Side-chain changes in a minibinder against a DUF1877 domain-containing protein

The surface covered by the binder lay across strands of the target, a DUF1877 domain-containing protein, and the loops and helical segments beside them. It mixed aromatic and aliphatic side chains with acidic groups and exposed backbone.

Target sequence: MGNLYDYYAAADDAQALGIFEDGRVDDRFGTVGLKGVDPFALLGAIEAALTGVPEEQVEAAPRFCELLSDPHHEGHWLVSLTDTLRDALALAGSSRLEEAASAWTLTEDGAGHDAELIADFLERLADLARDAGQCGLYCGISL

Starting binder, 63 residues: QRREEREELLEQMREKFEEMMEQLFEEANRRGGNEEERDRLEEAFRILRRLFARAYRSLMRQQ

In silico complex, binder last:
């Protein structure tokens, strides 16, 4: 129905690409899914809210939604998340995540979205970040 | 020269993204859209534009 965004952890980019290319998800960490909200629209604002770093600086980081897969693939791509976001999510309490979700829904990108649903996603993503430790986080994009 | 090679790669990427954008536009026209499908396609256009921008930045960082 909507576009799909699947978040998962991997030890490095090569492992993340292997999982992405094989279509398998490593059961050790599981996968966190989101529909209808892409990482470009959401994660810059969330990282900025959690860290205090201006969003423009967050989005300029090399690892922010860095395209790892072949750009010529149709409708299916892999991007990275920053380690800063992983660490900020792992440390954030539920009230910080709820506040970040609510603030995002007041932005142009977030308008019309349900803050409770976004907060639930952020809680699940934070659980993934805590479970993953020093593993990187990634997002598979399926149009 | 490195600048010339970079410009060729960027042009190839731009052409591919334009082809994908055209395919999405043609799909939208053929289907006629309810609001849900229009929202999905608008999201896809935004994603493609941003993926191209990220690929461009990655190429500009290469030495």
């Amino acid at each position: 129905m909507g576009n799909l965004y699947d978040y998962y952890a991997a030890a490095d980019d090569a492992q993340a690409l292997g999982i992405f290319e094989d279509g398998r998800v490593d059961d050790r960490f599981g996968t966190v899914g989101l529909k209808g909200v892409d990482p470009f629209a959401l994660l810059g604002a969330i990282e900025a809210a959690l860290t205090g770093v201006p969003e423009e600086q967050v989005e300029a980081a090399p690892r922010f939604c860095e395209l790892l897969s072949d750009p010529h693939h149709e409708g299916h791509w892999l991007v990275s998340l920053t380690d800063t976001l992983r660490d900020a999510l792992a440390l954030a309490g539920s009230s910080r995540l709820e506040e970040a979700a609510s603030a995002w829904t007041l932005t142009e990108d977030g308008a019309g979205h349900d803050a409770e649903l976004i907060a639930d996603f952020l809680e699940r993503l934070a659980d993934l970040a805590r479970d993953a430790g020093q593993c990187g986080l990634y997002c598979g994009i399926s149009l | 020269q490195r600048r010339e090679e970079r410009e060729e790669l960027l042009e190839q990427m731009r052409e591919k993204f334009e082809e994908m954008m055209e395919q999405l536009f043609e799909e939208a026209n053929r289907r006629g859209g309810n609001e849900e499908e229009r929202d999905r396609l608008e999201e896809a256009f935004r994603i493609l534009r941003r993926l191209f921008a990220r690929a461009y930045r990655s190429l500009m960082r290469q030495q």

All structures and changes in binding described here were computed predictions, not measurements. Each mutant was made from, and compared with, the best design so far, termed the reference. Residues belong to the binder unless marked as the target's.

With arginine in place of Ile47, the binder was predicted to underperform the reference. This isoleucine, in the second helix, had rested against target Tyr5, Asp38 and Ile141, and the mutant could not be placed reliably. A long, charged side chain probably suited this partly hydrophobic site poorly, despite the nearby aspartate.

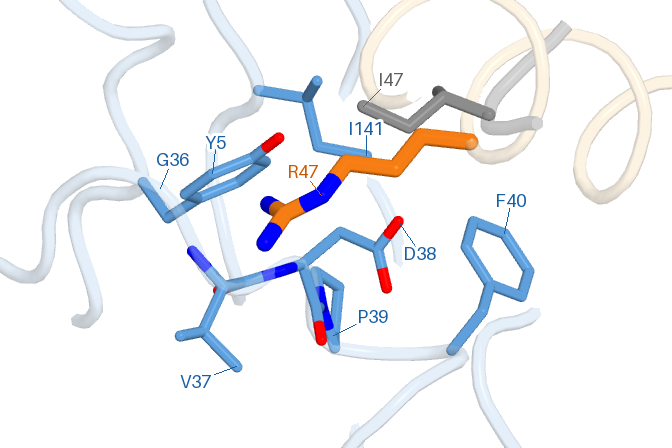
Arginine (orange) in place of Ile47 (gray), laid onto the earlier pose, with target Tyr5, Asp38 and Ile141 (blue). The close-ups each come from a single predicted structure, whose polar contacts are dashed; the description keeps to bonds found in a majority of the models.

Once valine had replaced Phe17, predicted affinity was lower and the binding mode uncertain. Phe17, in the first helix, had no consistent target contact, so lost contacts did not explain the result.

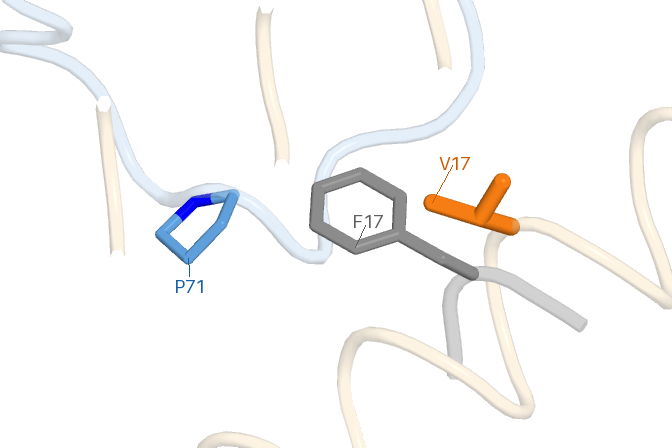
Valine in place of Phe17, with target Pro71.

Leucine in place of Lys16, with glycine in place of Leu51, gave a computed regression. Lys16 had lain against target His72, and Leu51 against target Phe40, Leu67 and Trp77, but no dependable complex emerged for the mutant. Glycine removes hydrophobic bulk and destabilises helices, although its effect was not isolated.

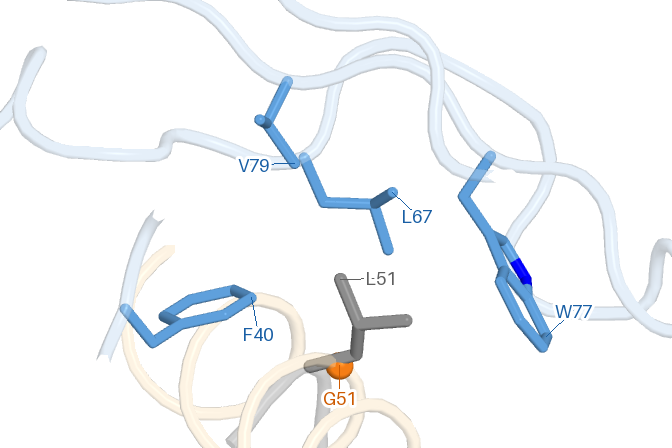
Glycine in place of Leu51, laid onto the earlier pose, with target Phe40, Leu67 and Trp77.

When the binder carried glutamate in place of Ala44 and leucine in place of Arg46, its predicted affinity fell and its placement became unreliable. Ala44 had touched target Leu143, while Arg46 had formed a salt bridge with target Asp38. Either a charge beside the target's leucine or the loss of that bridge could have been responsible.

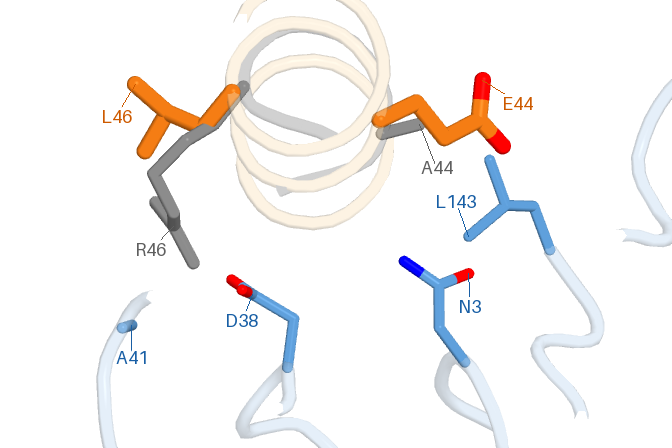
Glutamate and leucine in place of Ala44 and Arg46, with target Asp38 and Leu143.

Following a change from Phe17 to leucine, the binder was expected to bind less tightly, and again lacked a well-defined position. Since both aliphatic replacements fared poorly, the aromatic ring may have supported the binder's own fold.

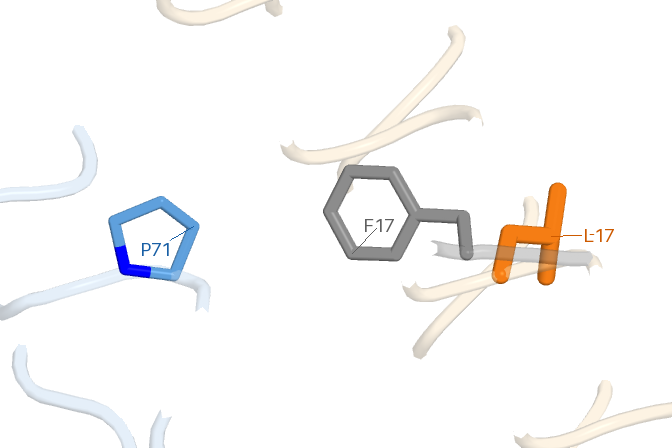
Leucine in place of Phe17, with target Pro71.

With phenylalanine in place of Leu51, the modelled binder fell short of the reference. No convincing arrangement replaced the leucine's fit against target Phe40, Leu67 and Trp77, suggesting that a rigid ring was too bulky there.

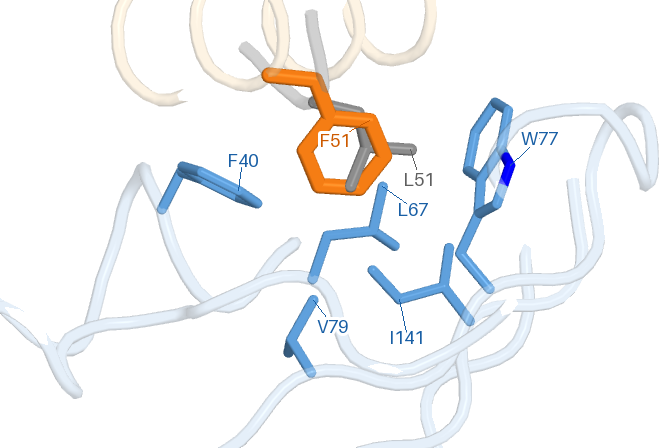
Phenylalanine in place of Leu51, with target Phe40, Leu67 and Trp77.

Once isoleucine stood in place of Leu51, predicted affinity was higher, and this mutant became the reference. Ile51 met the same hydrophobic residues, while Ile47 gained contact with target Trp77 and Ala55 with target Pro71. Arg50 lost its salt bridge to target Asp109, and both Arg50 and Arg54 gave up hydrogen bonding to parts of the target backbone. Different branching at the same size apparently improved packing enough to outweigh these losses.

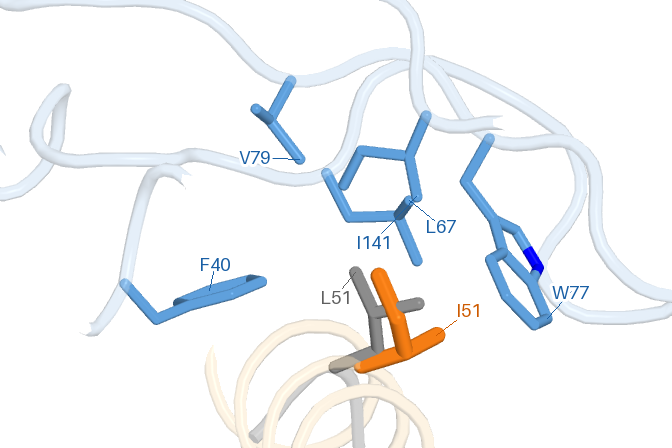
Isoleucine in place of Leu51, with target Phe40, Leu67 and Trp77.

Aspartate in place of Arg40 made little computed difference and was not retained. Contact with target Gly2 disappeared, and polar contacts shifted at Glu43 and Arg50. The backbone hydrogen bond to target Asn3, which needs no particular side chain, survived, perhaps explaining the tolerance.

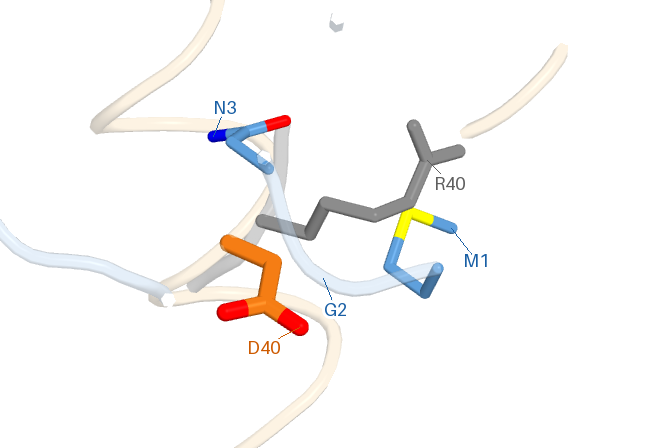
Aspartate in place of Arg40, with target Gly2 and Asn3.

When the binder carried serine in place of Gln12 and valine in place of Ile47, its predicted affinity rose, and both changes were kept. Position 12, in the first helix, only grazed target His72 before and after. Val47 still met target Asp38, Trp77 and Leu143 but no longer reached target Tyr5 or Ile141. The smaller side chain may have seated more easily, but the contacts did not explain the gain, and neither change was tested alone.

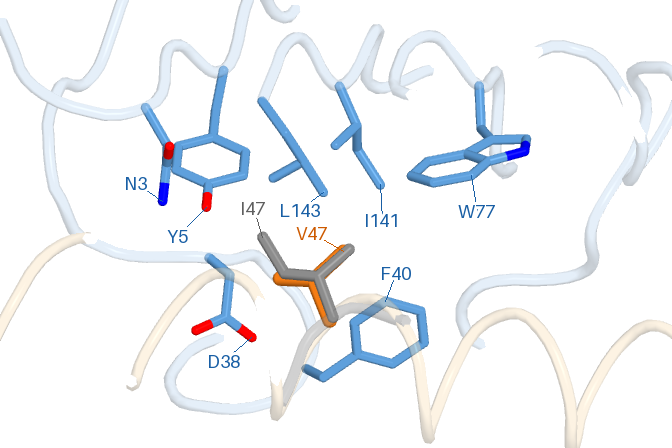
Valine in place of Ile47, with target Asp38, Trp77 and Leu143.

Following the introduction of serine in place of Met20 and isoleucine in place of Arg50, binding was predicted to be weaker. Met20 had reached from the first helix to target Glu74 and Trp77, whereas serine made no lasting contact. Ile50 stayed against target Phe40, but Arg54 lost its hydrogen bond to target Glu59 and its packing against target Phe64. Either change might have contributed.

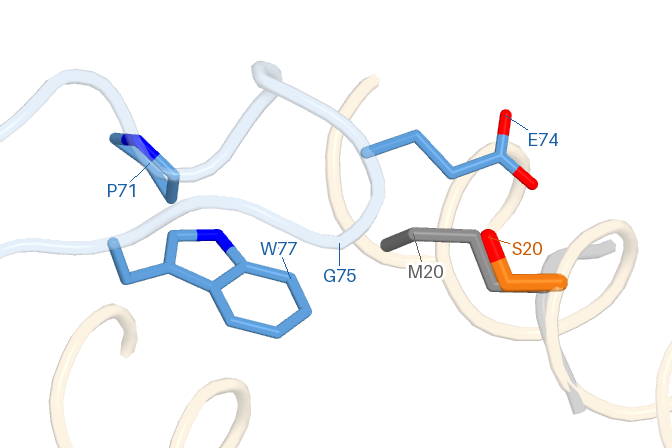
Serine in place of Met20, with target Glu74 and Trp77.

With isoleucine in place of Ala44 and leucine in place of Ala55, the binder was predicted to fall far below the reference. Ile44 still touched target Leu143, while position 55 exchanged target Pro71 for target Leu67. Extra bulk at either site may have prevented the second helix from settling closely.

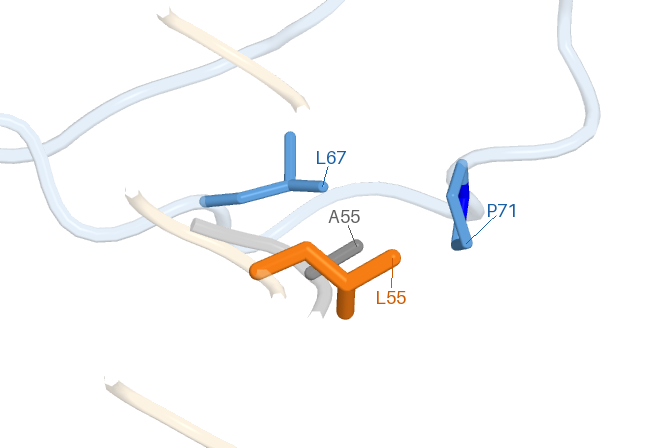
Leucine in place of Ala55, with target Leu67 and Pro71.

Once alanine had replaced Ser12 and asparagine had replaced Arg50, computed affinity was essentially unchanged, and the reference stood. Ala12 still brushed target His72, and Asn50 lay against target Phe40, suggesting that neither the hydroxyl nor the positive charge was essential.

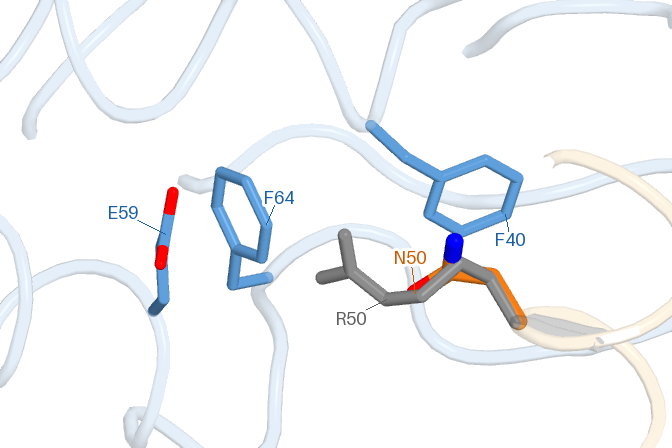
Asparagine in place of Arg50, with target Phe40, Glu59 and Phe64.

Threonine in place of Met20 brought no clear predicted change and was not adopted. It only skimmed target Glu74 and Gly75 and lost target Trp77, while Val47 regained target Tyr5. Methionine's reach thus seemed dispensable, so its loss alone was unlikely to explain the earlier result with serine.

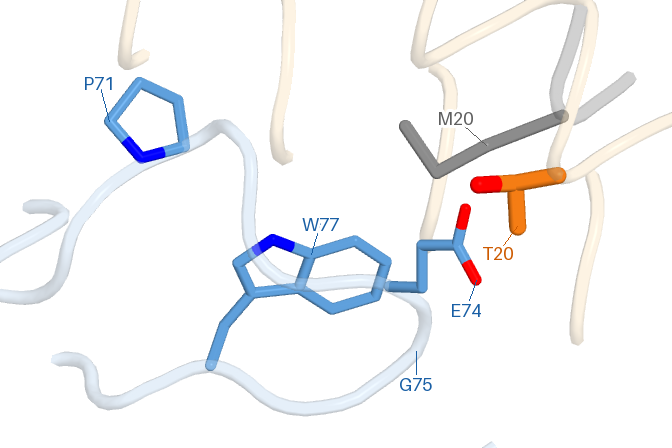
Threonine in place of Met20, with target Glu74, Gly75 and Trp77.

When the binder carried valine in place of Leu48, its modelled affinity rose, making this mutant the reference. Val48 remained against target Trp77. Glu43, Val47 and Phe52 gained packing against target Asp38, Ile141 and Pro71, respectively, although Ala44 left target Leu143. The shorter side chain probably let neighbouring turns of the helix fit more closely.

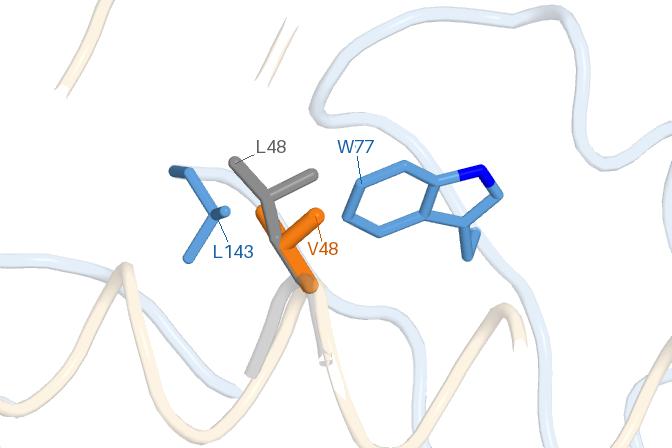
Valine in place of Leu48, with target Trp77 and Leu143.

Following replacement of both Arg50 and Arg61 by lysine, the binder was expected to bind about as tightly as the reference, which was retained. Lys50 preserved the contact with target Phe40. Position 61 traded a salt bridge with target Glu66 for a glancing contact with target Pro62, implying that the bridge contributed little.

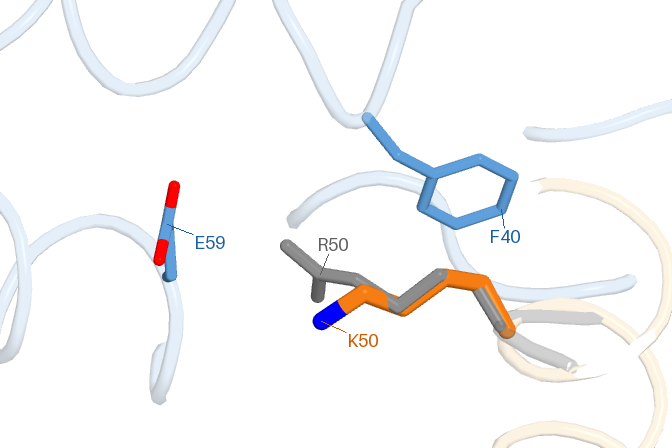
Lysine in place of Arg50, with target Phe40 and Glu59.

With glutamate in place of Arg57 and glutamine in place of Ser58, the binder was predicted to outperform the reference, and both changes were carried forward. Arg57 had hydrogen-bonded to the backbone of target Ala60 and Pro62, whereas Glu57 had no regular partner. Gln58, unlike the unengaged serine, lay against target Leu67 and hydrogen-bonded to its backbone. The amide's longer reach plausibly helped, though the two changes were not separated.

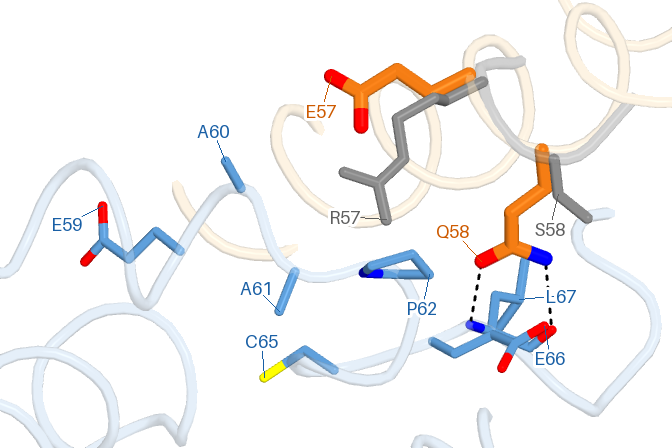
Glutamate and glutamine in place of Arg57 and Ser58, with target Ala60, Pro62 and Leu67.

Once glutamate stood in place of Leu9, predicted affinity was much the same, and the change was dropped. This first-helix position lost a marginal contact with target His72, and probably lay too near the edge of the interface to matter.

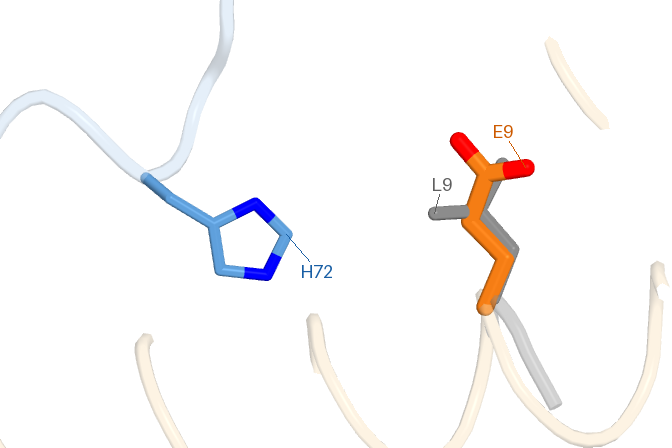
Glutamate in place of Leu9, with target His72.

Histidine in place of Glu36, with aspartate in place of Glu37, left computed binding about level, and neither was kept. Early in the second helix, Glu36 had scarcely reached target Met1, and neither Glu37 nor the replacements engaged the target consistently.

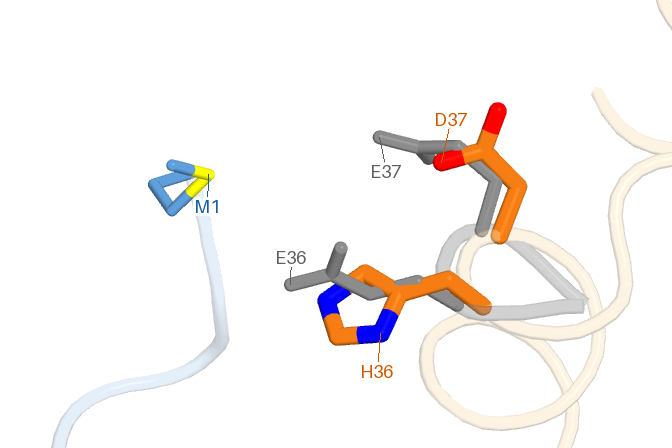
Histidine and aspartate in place of Glu36 and Glu37, with target Met1.

When the binder carried tryptophan in place of Arg50 and lysine in place of Arg54, its predicted affinity held roughly steady, leaving the reference in place. Trp50 covered target Glu59 and Phe64 as well as target Phe40. Lys54 kept the hydrogen bond to the backbone of target Phe64, but lost those to target Pro62 and Cys65, along with contact with target Phe40. Broader packing may have offset the lost bonds.

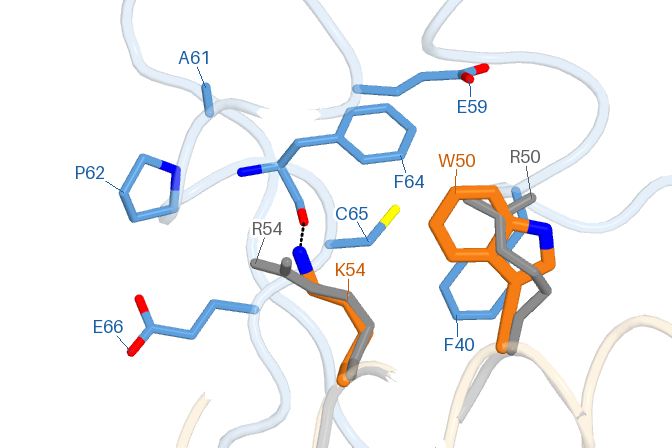
Tryptophan and lysine in place of Arg50 and Arg54, with target Phe40, Glu59 and Phe64.

The best design therefore differed from the start in carrying Ser12, Val47, Val48, Ile51, Glu57 and Gln58. Its interface was modelled with confidence, and its predicted binding was far better than that of the starting binder.

Final sequence: QRREEREELLESMREKFEEMMEQLFEEANRRGGNEEERDRLEEAFRVVRRIFARAYEQLMRQQ

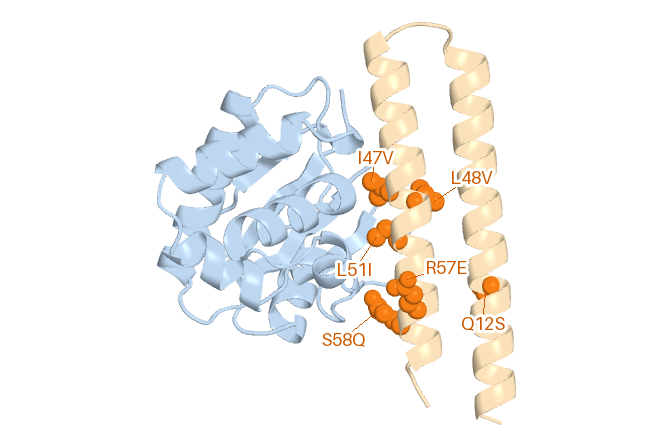
The final complex, with the target pale blue, the binder pale orange and the changed side chains as orange spheres.

Overall, the predictions favoured compact, branched hydrophobic side chains on the second helix: valines at 47 and 48 against target Trp77, and isoleucine at 51 among target Phe40, Leu67 and Trp77. Polar groups flanked this core in the favoured design. Glu43 hydrogen-bonded to target Asn3 and Tyr5, Arg46 paired with target Asp38, and the long side chains of Arg54 and Gln58 reached the backbone between target Pro62 and Leu67. Positions 9, 40 and 50 appeared permissive. The predictions disfavoured arginine at 47, glycine or an aromatic ring at 51, aliphatic replacements for Phe17, and larger residues at Ala44 or Ala55, although the evidence on glycine and the two alanines came only from paired changes.